Designing a minibinder for an HMA domain-containing protein

The starting design is a helical minibinder of 91 residues that lays its first and third helices against a largely helical face of its target, an HMA domain-containing protein from Spirochaetota.

Target sequence: MKNDLERTNTKQAKLKLSGATCASCVFTIEHAGRKVQGVADVNVDASKGEISVSYGGNAGSLERIKEIVHRLGYSAEIDWDTVRDA

Starting design: DVEEIMELIAELADSTSEETAKREFRRIRRLIRREAGSMSRRELRELIQAARNIARLAEIELEEEPSEFKERIIEFLRELIDELEEIAERQ

Predicted structure:
């Protein structure tokens, strides 16, 4: 159950994802992203091509997720409009 | 089921000791062998892809921080992949 302190202590952002449409791809991106320092959670919606990230607000965490996705063989771009909506 | 095995493979990859890694490797191998006859060809392909992706993550981590332990983890992952591929070929 989510509480008010968690909502105020985390930011939300999205990356645009392409090249990954299968369950194993979703699983791997979520798993890898959740290991990134400063990231609280990652949820992938492959049908929409979106990676939704809950994190501490450091854009370096988003850049790391993008790098990992690219090294796995997929494509991701940070949606910077969503980063400013914190 | 397939999701459970994927999660166990990810836990193996994140193991912090060789003793734990060997135990998890043997557990996963037993599950694969026991459940192979009840898995569809599509489910087997999904597991193979997940294991390959996890091995790739481990390889990325090895490149960033060389470790004989991580090399051993990658060997375990490759053995699981080989076994899954053999099972898939027999179906």
């Amino acid at each position: 159950m989510k509480n008010d302190l968690e909502r105020t202590n985390t930011k939300q952002a999205k990356l645009k994802l392409s090249g990954a449409t299968c369950a194993s791809c979703v699983f791997t991106i979520e798993h890898a992203g959740r290991k990134v320092q400063g990231v609280a959670d990652v949820n992938v919606d492959a049908s929409k091509g979106e990676i939704s990230v809950s994190y501490g607000g450091n854009a370096g965490s988003l850049e790391r997720i993008k790098e990992i996705v690219h090294r796995l063989g997929y494509s991701a771009e940070i949606d910077w409009d969503t980063v400013r909506d914190a | 089921d397939v999701e459970e095995i994927m999660e166990l493979i990810a836990e193996l990859a994140d193991s912090t000791s060789e003793e734990t890694a060997k135990r998890e490797f043997r557990r996963i191998r037993r599950l694969i062998r026991r459940e192979a006859g009840s898995m569809s060809r599509r489910e087997l392909r999904e597991l193979i892809q997940a294991a390959r992706n996890i091995a790739r993550l481990a390889e990325i981590e090895l490149e960033e921080e060389p470790s004989e332990f991580k090399e051993r983890i990658i060997e375990f992952l490759r053995e699981l992949i080989d076994e899954l591929e053999e099972i898939a070929e027999r179906q």

All the structures and binding outcomes here come from computation, and none has been measured.

On binder helix 1, M6, E7 and A10 gather around the target's F27, while D14 reaches the target's H31 and K35. Helix 3 runs from the target's S24 past T28, sets its own L57 against the target's T28, A32 and L72, and then offers glutamates to the target's K35, R64 and R71. Each trial mutates the running best, which at first is this design.

Trial 1. Problem: What happens with A to M at position 10 and D to N at position 14 in helix 1, plus E to R at position 63 in helix 3? Solution: The set is predicted to destabilize the complex greatly. M10 keeps alanine's contact with target H31 but loses F27. Neutral N14 still touches target K35, without the salt bridge or the hydrogen bond to H31, and R63 gives up the salt bridge to target R71. Lost charge pairing is a likely cause, though no mutation is tested alone.

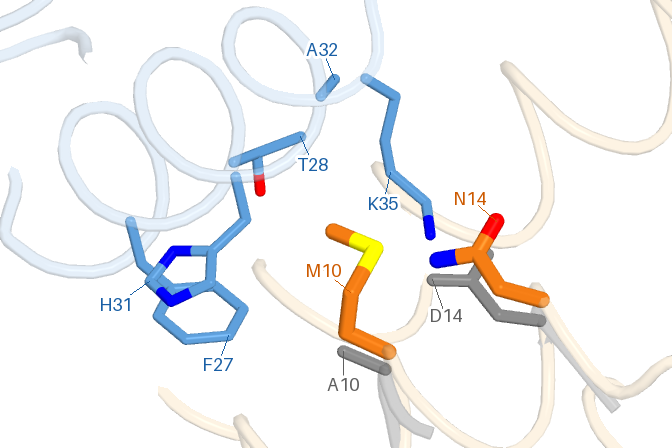
A to M at position 10 and D to N at position 14, with old side chains gray, new ones orange, and target residues, including F27, H31 and K35, blue. Only one of the repeated predictions is pictured each time, with dashes for its possible hydrogen bonds; the discussion ignores those that don't recur across predictions.

Trial 2. Problem: How does the design take M to L at position 6, in helix 1? Solution: The mutation is computed to be unfavorable. Methionine lies against target S24 and F27, whereas leucine meets only F27, and the binder's N53 loses its hydrogen bond to target T28. Both side chains are hydrophobic, so leucine's shorter reach may be what matters.

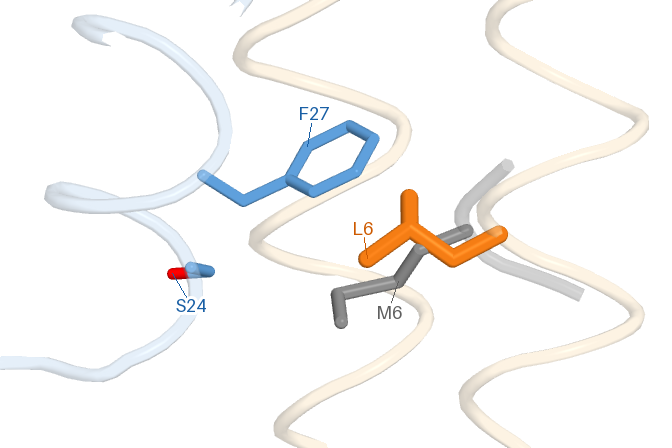
M to L at position 6, beside target S24 and F27.

Trial 3. Problem: What about I to M at position 54, in helix 3? Solution: This is predicted to stabilize the complex. Isoleucine only grazes target F27, but methionine settles against F27, T28 and H31, probably because its unbranched, flexible chain extends farther. The binder's E46 also gains hydrogen bonds to the side chain and backbone of target S24. M54 is carried forward in the new running best.

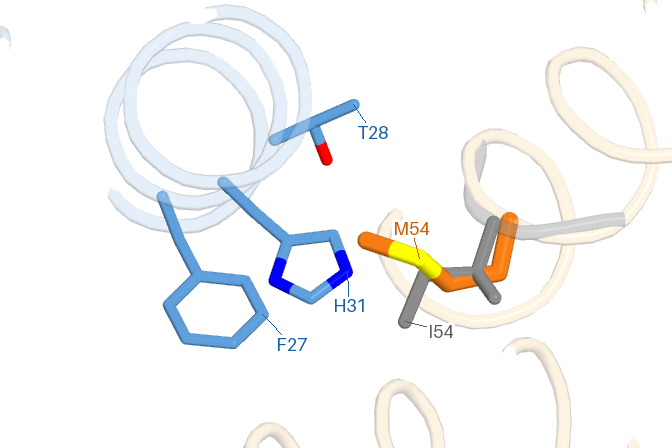
I to M at position 54, with target F27, T28 and H31.

Trial 4. Problem: Suppose helix 3 takes M to N at position 54, I to N at position 60 and E to Q at position 64. What follows? Solution: The combination is computed to be strongly unfavorable. N54 merely brushes target T28, surrendering methionine's packing. N60 stays against target R71 and adds a hydrogen bond to it, while Q64 loses the salt bridges to target R64 and R71. A short, polar residue at 54 plausibly leaves the surface around target F27 uncovered, but its share of the cost is unknown.

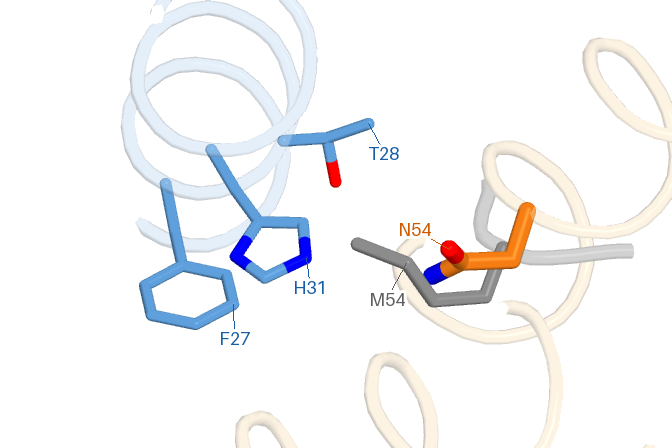
M to N at position 54, with target F27, T28 and H31.

Trial 5. Problem: What comes of E to K at position 7 in helix 1, with E to R at position 46 and I to R at position 60 in helix 3? Solution: They are predicted to destabilize the complex severely. In the running best these positions meet target F27, S24 and R71, respectively. The variant cannot be placed reliably, so its contacts are unknown. Added positive charge may suit poorly a target face already bearing K35, R64 and R71.

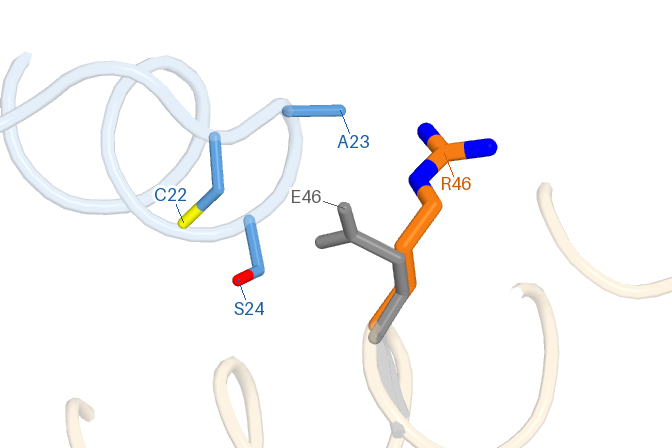
E to R at position 46, laid onto the earlier design's pose near target C22, A23 and S24.

Trial 6. Problem: How do E to Y at position 7, D to Q at position 14 and, in helix 3, N to L at position 53 fare together? Solution: The computed effect is highly unfavorable. Y7 keeps the contact with target F27. L53 trades a hydrogen bond to target T28 for wider packing across S24, C25 and T28. Q14 still touches target K35 but loses both the salt bridge and the hydrogen bond to H31. That echoes trial 1 and suggests, without isolating it, that the aspartate matters.

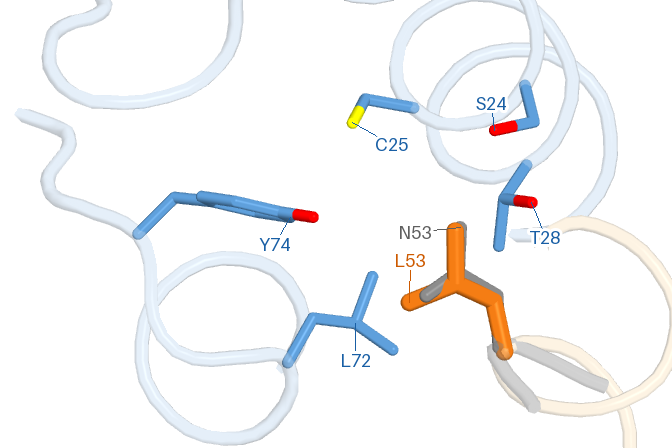
N to L at position 53, with target S24, C25, T28 and Y74.

Trial 7. Problem: With M54 now in place, what does M to L at position 6 do? Solution: It is again predicted to destabilize the complex. Where methionine rests on target S24 and F27, leucine now hardly reaches even F27. Agreement across two backgrounds supports the inference that length helps here.

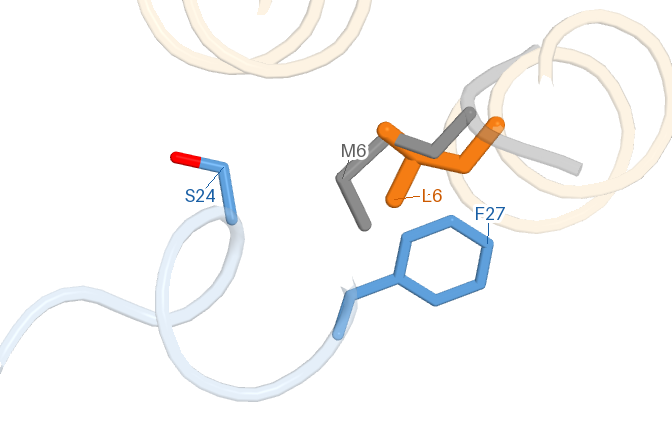
M to L at position 6, near target S24 and F27.

Trial 8. Problem: Take E to V at position 7, with A to F at position 50 and L to A at position 57 in helix 3. What should we expect? Solution: This set is computed to be very unfavorable, and no dependable arrangement of the complex emerges. Beforehand, E7 touches target F27, A50 skims target S24, and L57 sits against target T28, A32 and L72. Alanine at 57 could leave a hollow and phenylalanine at 50 could crowd the interface, but both ideas are conjecture.

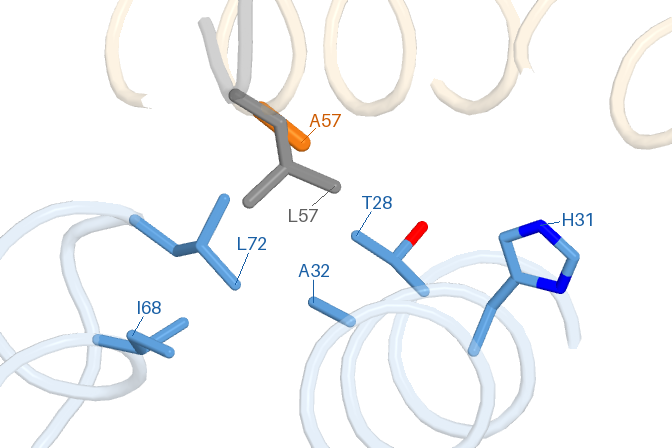
L to A at position 57, with target T28, A32 and L72.

Trial 9. Problem: Where do A to L at position 10, Q to A at position 49 and E to K at position 63 lead? Solution: They are predicted to destabilize the complex by a wide margin. L10 keeps target F27 and H31 and adds a backbone hydrogen bond to H31. However, A49 nearly loses glutamine's contact with target S24, and K63 forfeits the salt bridge to target R71. Among other shifts, the binder's M54 comes away from target F27 and T28. Leucine may be competing with methionine for room, and the charge reversal may cost as well.

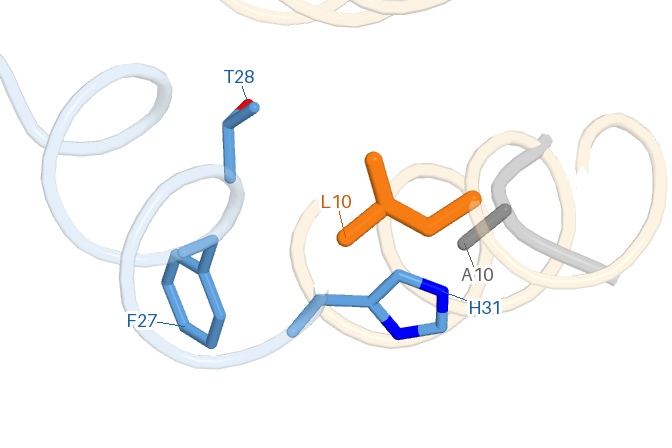
A to L at position 10, with target F27, T28 and H31.

Trial 10. Problem: What is the effect of E to V at position 64, in helix 3? Solution: It is computed to be roughly neutral, and the running best keeps E64. Valine loses the salt bridges to target R64 and R71, but it also removes a negative charge close to target E67. The attraction and repulsion may nearly cancel, so a salt bridge should be judged together with its neighbors.

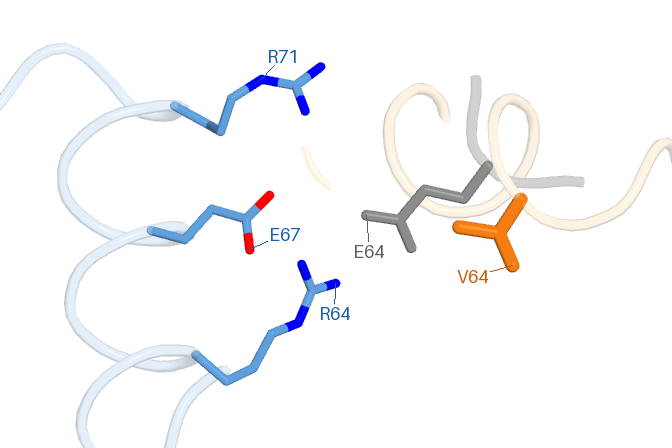
E to V at position 64, with target R64, E67 and R71.

Trial 11. Problem: And R to K at position 56, on the same helix? Solution: Predicted stability is about the same, so R56 stays. Either side chain lies against target L72. Lysine drops arginine's hydrogen bond to the backbone of target R71, but also escapes the close approach to that residue's positive charge, perhaps another even trade.

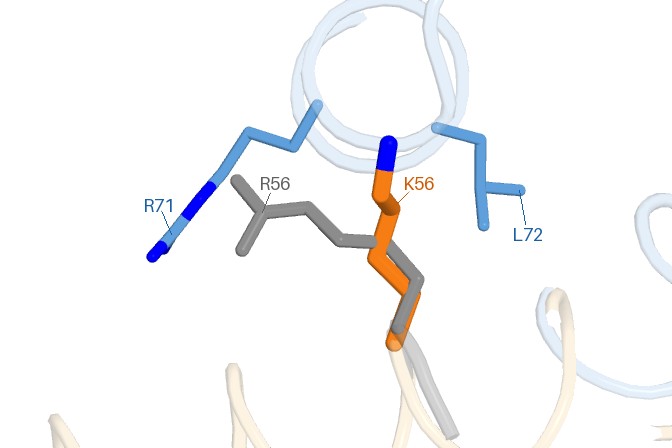
R to K at position 56, beside target R71 and L72.

Trial 12. Problem: How does the interface respond to L to F at position 57? Solution: The mutation is predicted to destabilize the complex. Phenylalanine keeps target A32 but exchanges T28 and L72 for K35 and I68, and the binder's K70 ends up near the like charge of target K35. The flat, rigid ring apparently cannot sit where leucine does, which points to shape mattering more than bulk.

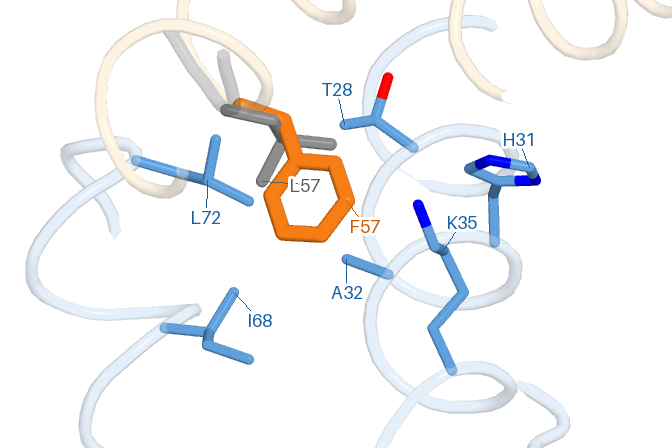
L to F at position 57, among target T28, A32, K35, I68 and L72.

Trial 13. Problem: What results from M to L at position 6, with N to L at position 53 and A to V at position 58 in helix 3? Solution: The combination is computed to be favorable, and all three mutations enter the running best. L6 keeps target F27 and loses S24. L53 gives up the hydrogen bond to target T28 but nestles against C25, T28 and Y74, whose nonpolar surfaces could suit leucine. Position 58 has no lasting target contact before or after. Since L6 alone is computed to be unfavorable, the gain probably involves L53, V58 or both. L53 also appears in trial 6, so a set's result need not apply to each member.

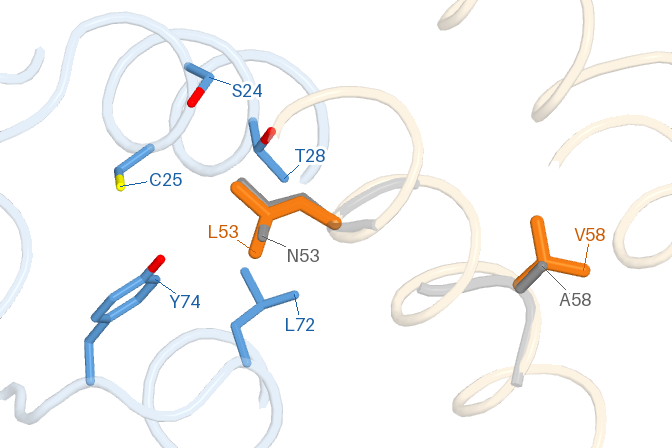
N to L at position 53 and A to V at position 58, with target C25, T28 and Y74.

Trial 14. Problem: What if helix 3 receives Q to H at position 49, L to Y at position 53 and L to W at position 57? Solution: A large destabilization is predicted. In the running best, Q49 touches target S24 and the leucines flank target T28. The variant has no trustworthy placement from which to read new contacts. Its rings may be too bulky for the helix to lie close, consistent with trial 12.

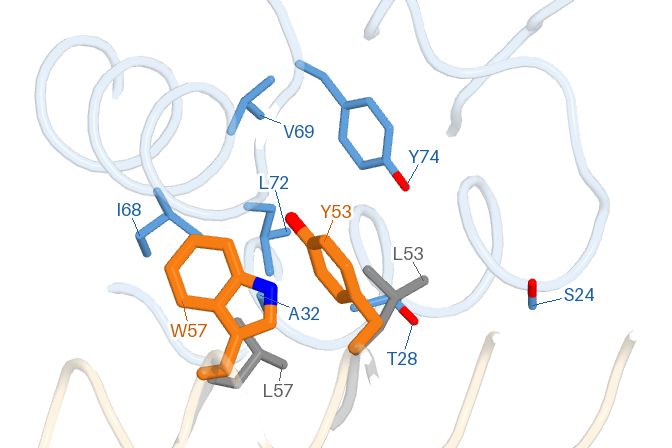
L to Y at position 53 and L to W at position 57, laid onto the earlier design's pose by target T28, A32, L72 and Y74.

Trial 15. Problem: Does E to R at position 7, in helix 1, change anything? Solution: The computed outcome is essentially unchanged, and E7 is retained. Glutamate leans on target F27, while arginine scarcely meets it. Neither that contact nor the negative charge seems to contribute much.

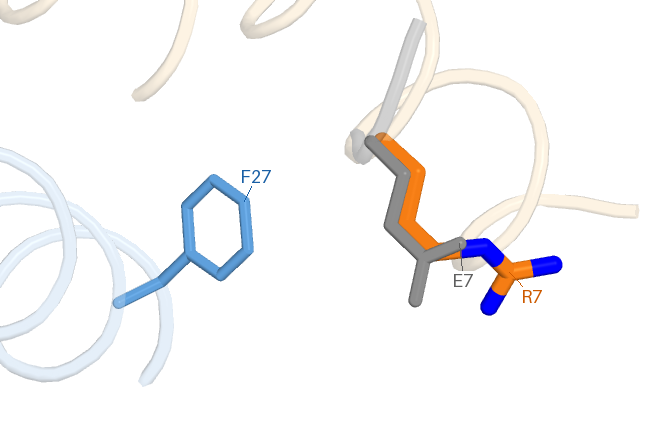
E to R at position 7, beside target F27.

Trial 16. Problem: What does L to P at position 53 bring? Solution: It is predicted to destabilize the complex sharply. Proline keeps target T28 but loses C25 and Y74. Elsewhere, the binder's E46 and A50 gain contacts, while its E7, D14 and Q49 stop packing against target F27, K35 and S24, respectively. Proline lacks the backbone NH that a helix uses for hydrogen bonding, so it may distort helix 3 and shift the whole binder.

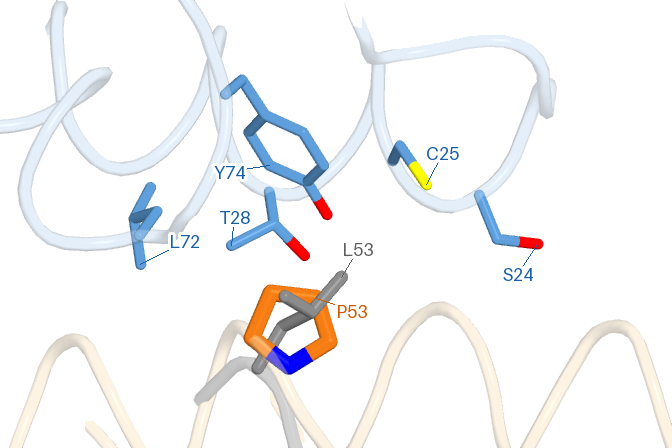
L to P at position 53, with target C25, T28 and Y74.

Trial 17. Problem: How about R to E at position 42, early in helix 3? Solution: The mutation is computed to make little difference, and R42 remains. Neither residue makes a persistent contact with the target, which probably explains why reversing the charge is tolerated.

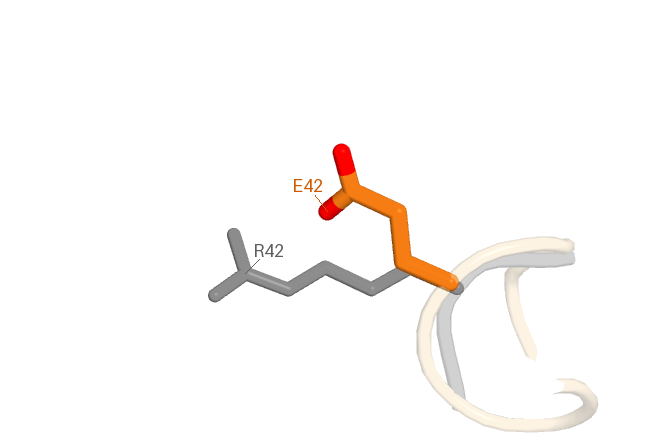
R to E at position 42, with no target residue near enough to draw.

Trial 18. Problem: Consider E to L at position 7, L to I at position 57 and E to K at position 63. Which way do they go? Solution: Together they are computed to be strongly unfavorable. L7 still meets target F27, and I57 keeps leucine's target partners T28, A32 and L72. The visible loss is the salt bridge from position 63 to target R71, as in trials 1 and 9. The charge reversal is the leading suspect, though isoleucine's different branching could contribute.

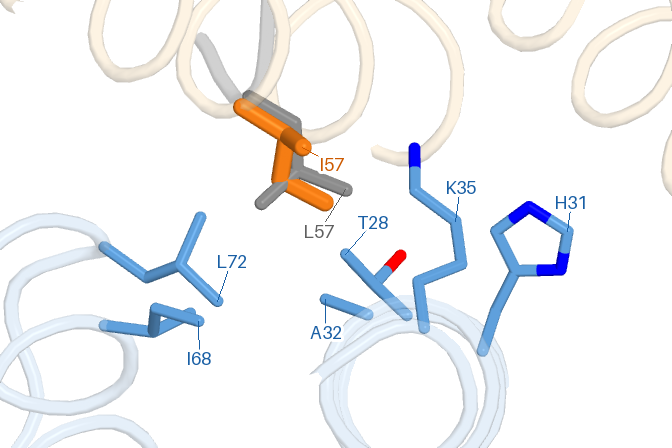
L to I at position 57, with target T28, A32 and L72.

Trial 19. Problem: What happens with D to S at position 14, in helix 1? Solution: This is predicted to destabilize the complex, so D14 stays. Serine preserves the hydrogen bond to target H31 but loses the packing and salt bridge with K35. Because the mutation stands alone, it suggests that a small, neutral hydrogen-bonding group cannot replace the carboxylate.

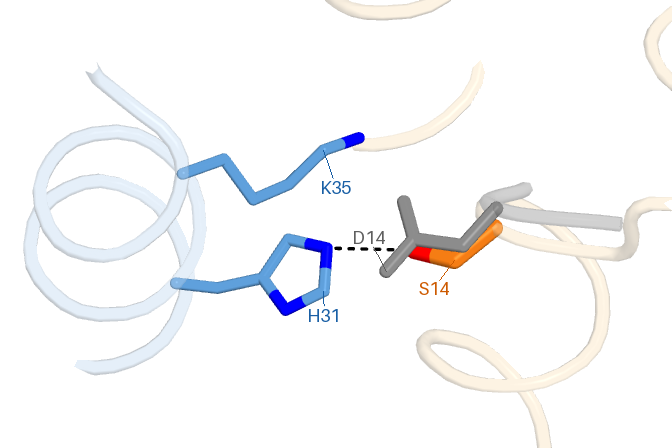
D to S at position 14, with target H31 and K35.

The overall best is the design from trial 13, computed to be far more favorable than the start. It carries M to L at position 6, N to L at position 53, I to M at position 54 and A to V at position 58, and its interface is predicted with confidence.

Final design: DVEEILELIAELADSTSEETAKREFRRIRRLIRREAGSMSRRELRELIQAARLMARLVEIELEEEPSEFKERIIEFLRELIDELEEIAERQ

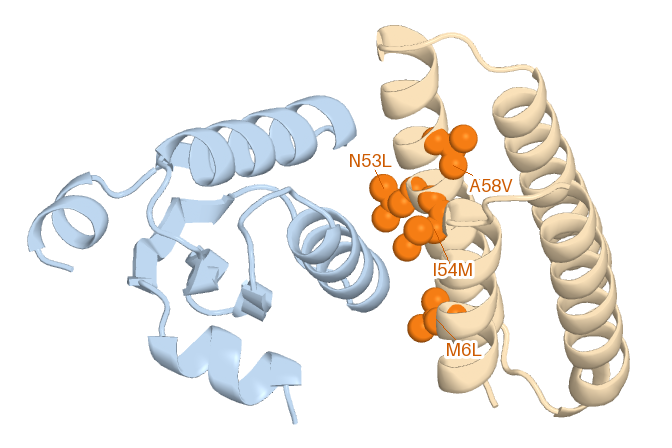
The whole final complex, with the target pale blue, the binder pale orange and the side chains that differ from the start as orange spheres.

What, then, does this target want? At the center, the predictions favor well-fitted, nonaromatic hydrophobic side chains on binder helix 3. Methionine at 54 spans target F27, T28 and H31, and is the only gain traced to a single mutation. Leucine at 57 fits target T28, A32 and L72. Leucine at 53 covers target C25, T28 and Y74, though its benefit is not separated from that of V58. On helix 1, methionine at 6 is favored over leucine when compared alone, even though the best design carries leucine, and larger residues at 10 appear only in unfavorable sets.

Around that center, the predictions favor aspartate at binder position 14, facing target H31 and K35, and probably glutamate at 63, facing target R71, although that evidence comes only from combined mutations. The binder's E46 and E61 also make polar contacts, with target S24 and K35 respectively, but neither is tested alone. Binder positions 7, 42, 56 and 64 tolerate the single mutations tried. The predictions argue against proline at 53, an aromatic ring at 57 and loss of the acid at 14, and, less directly, against a short polar residue at 54 or a positive charge at 63.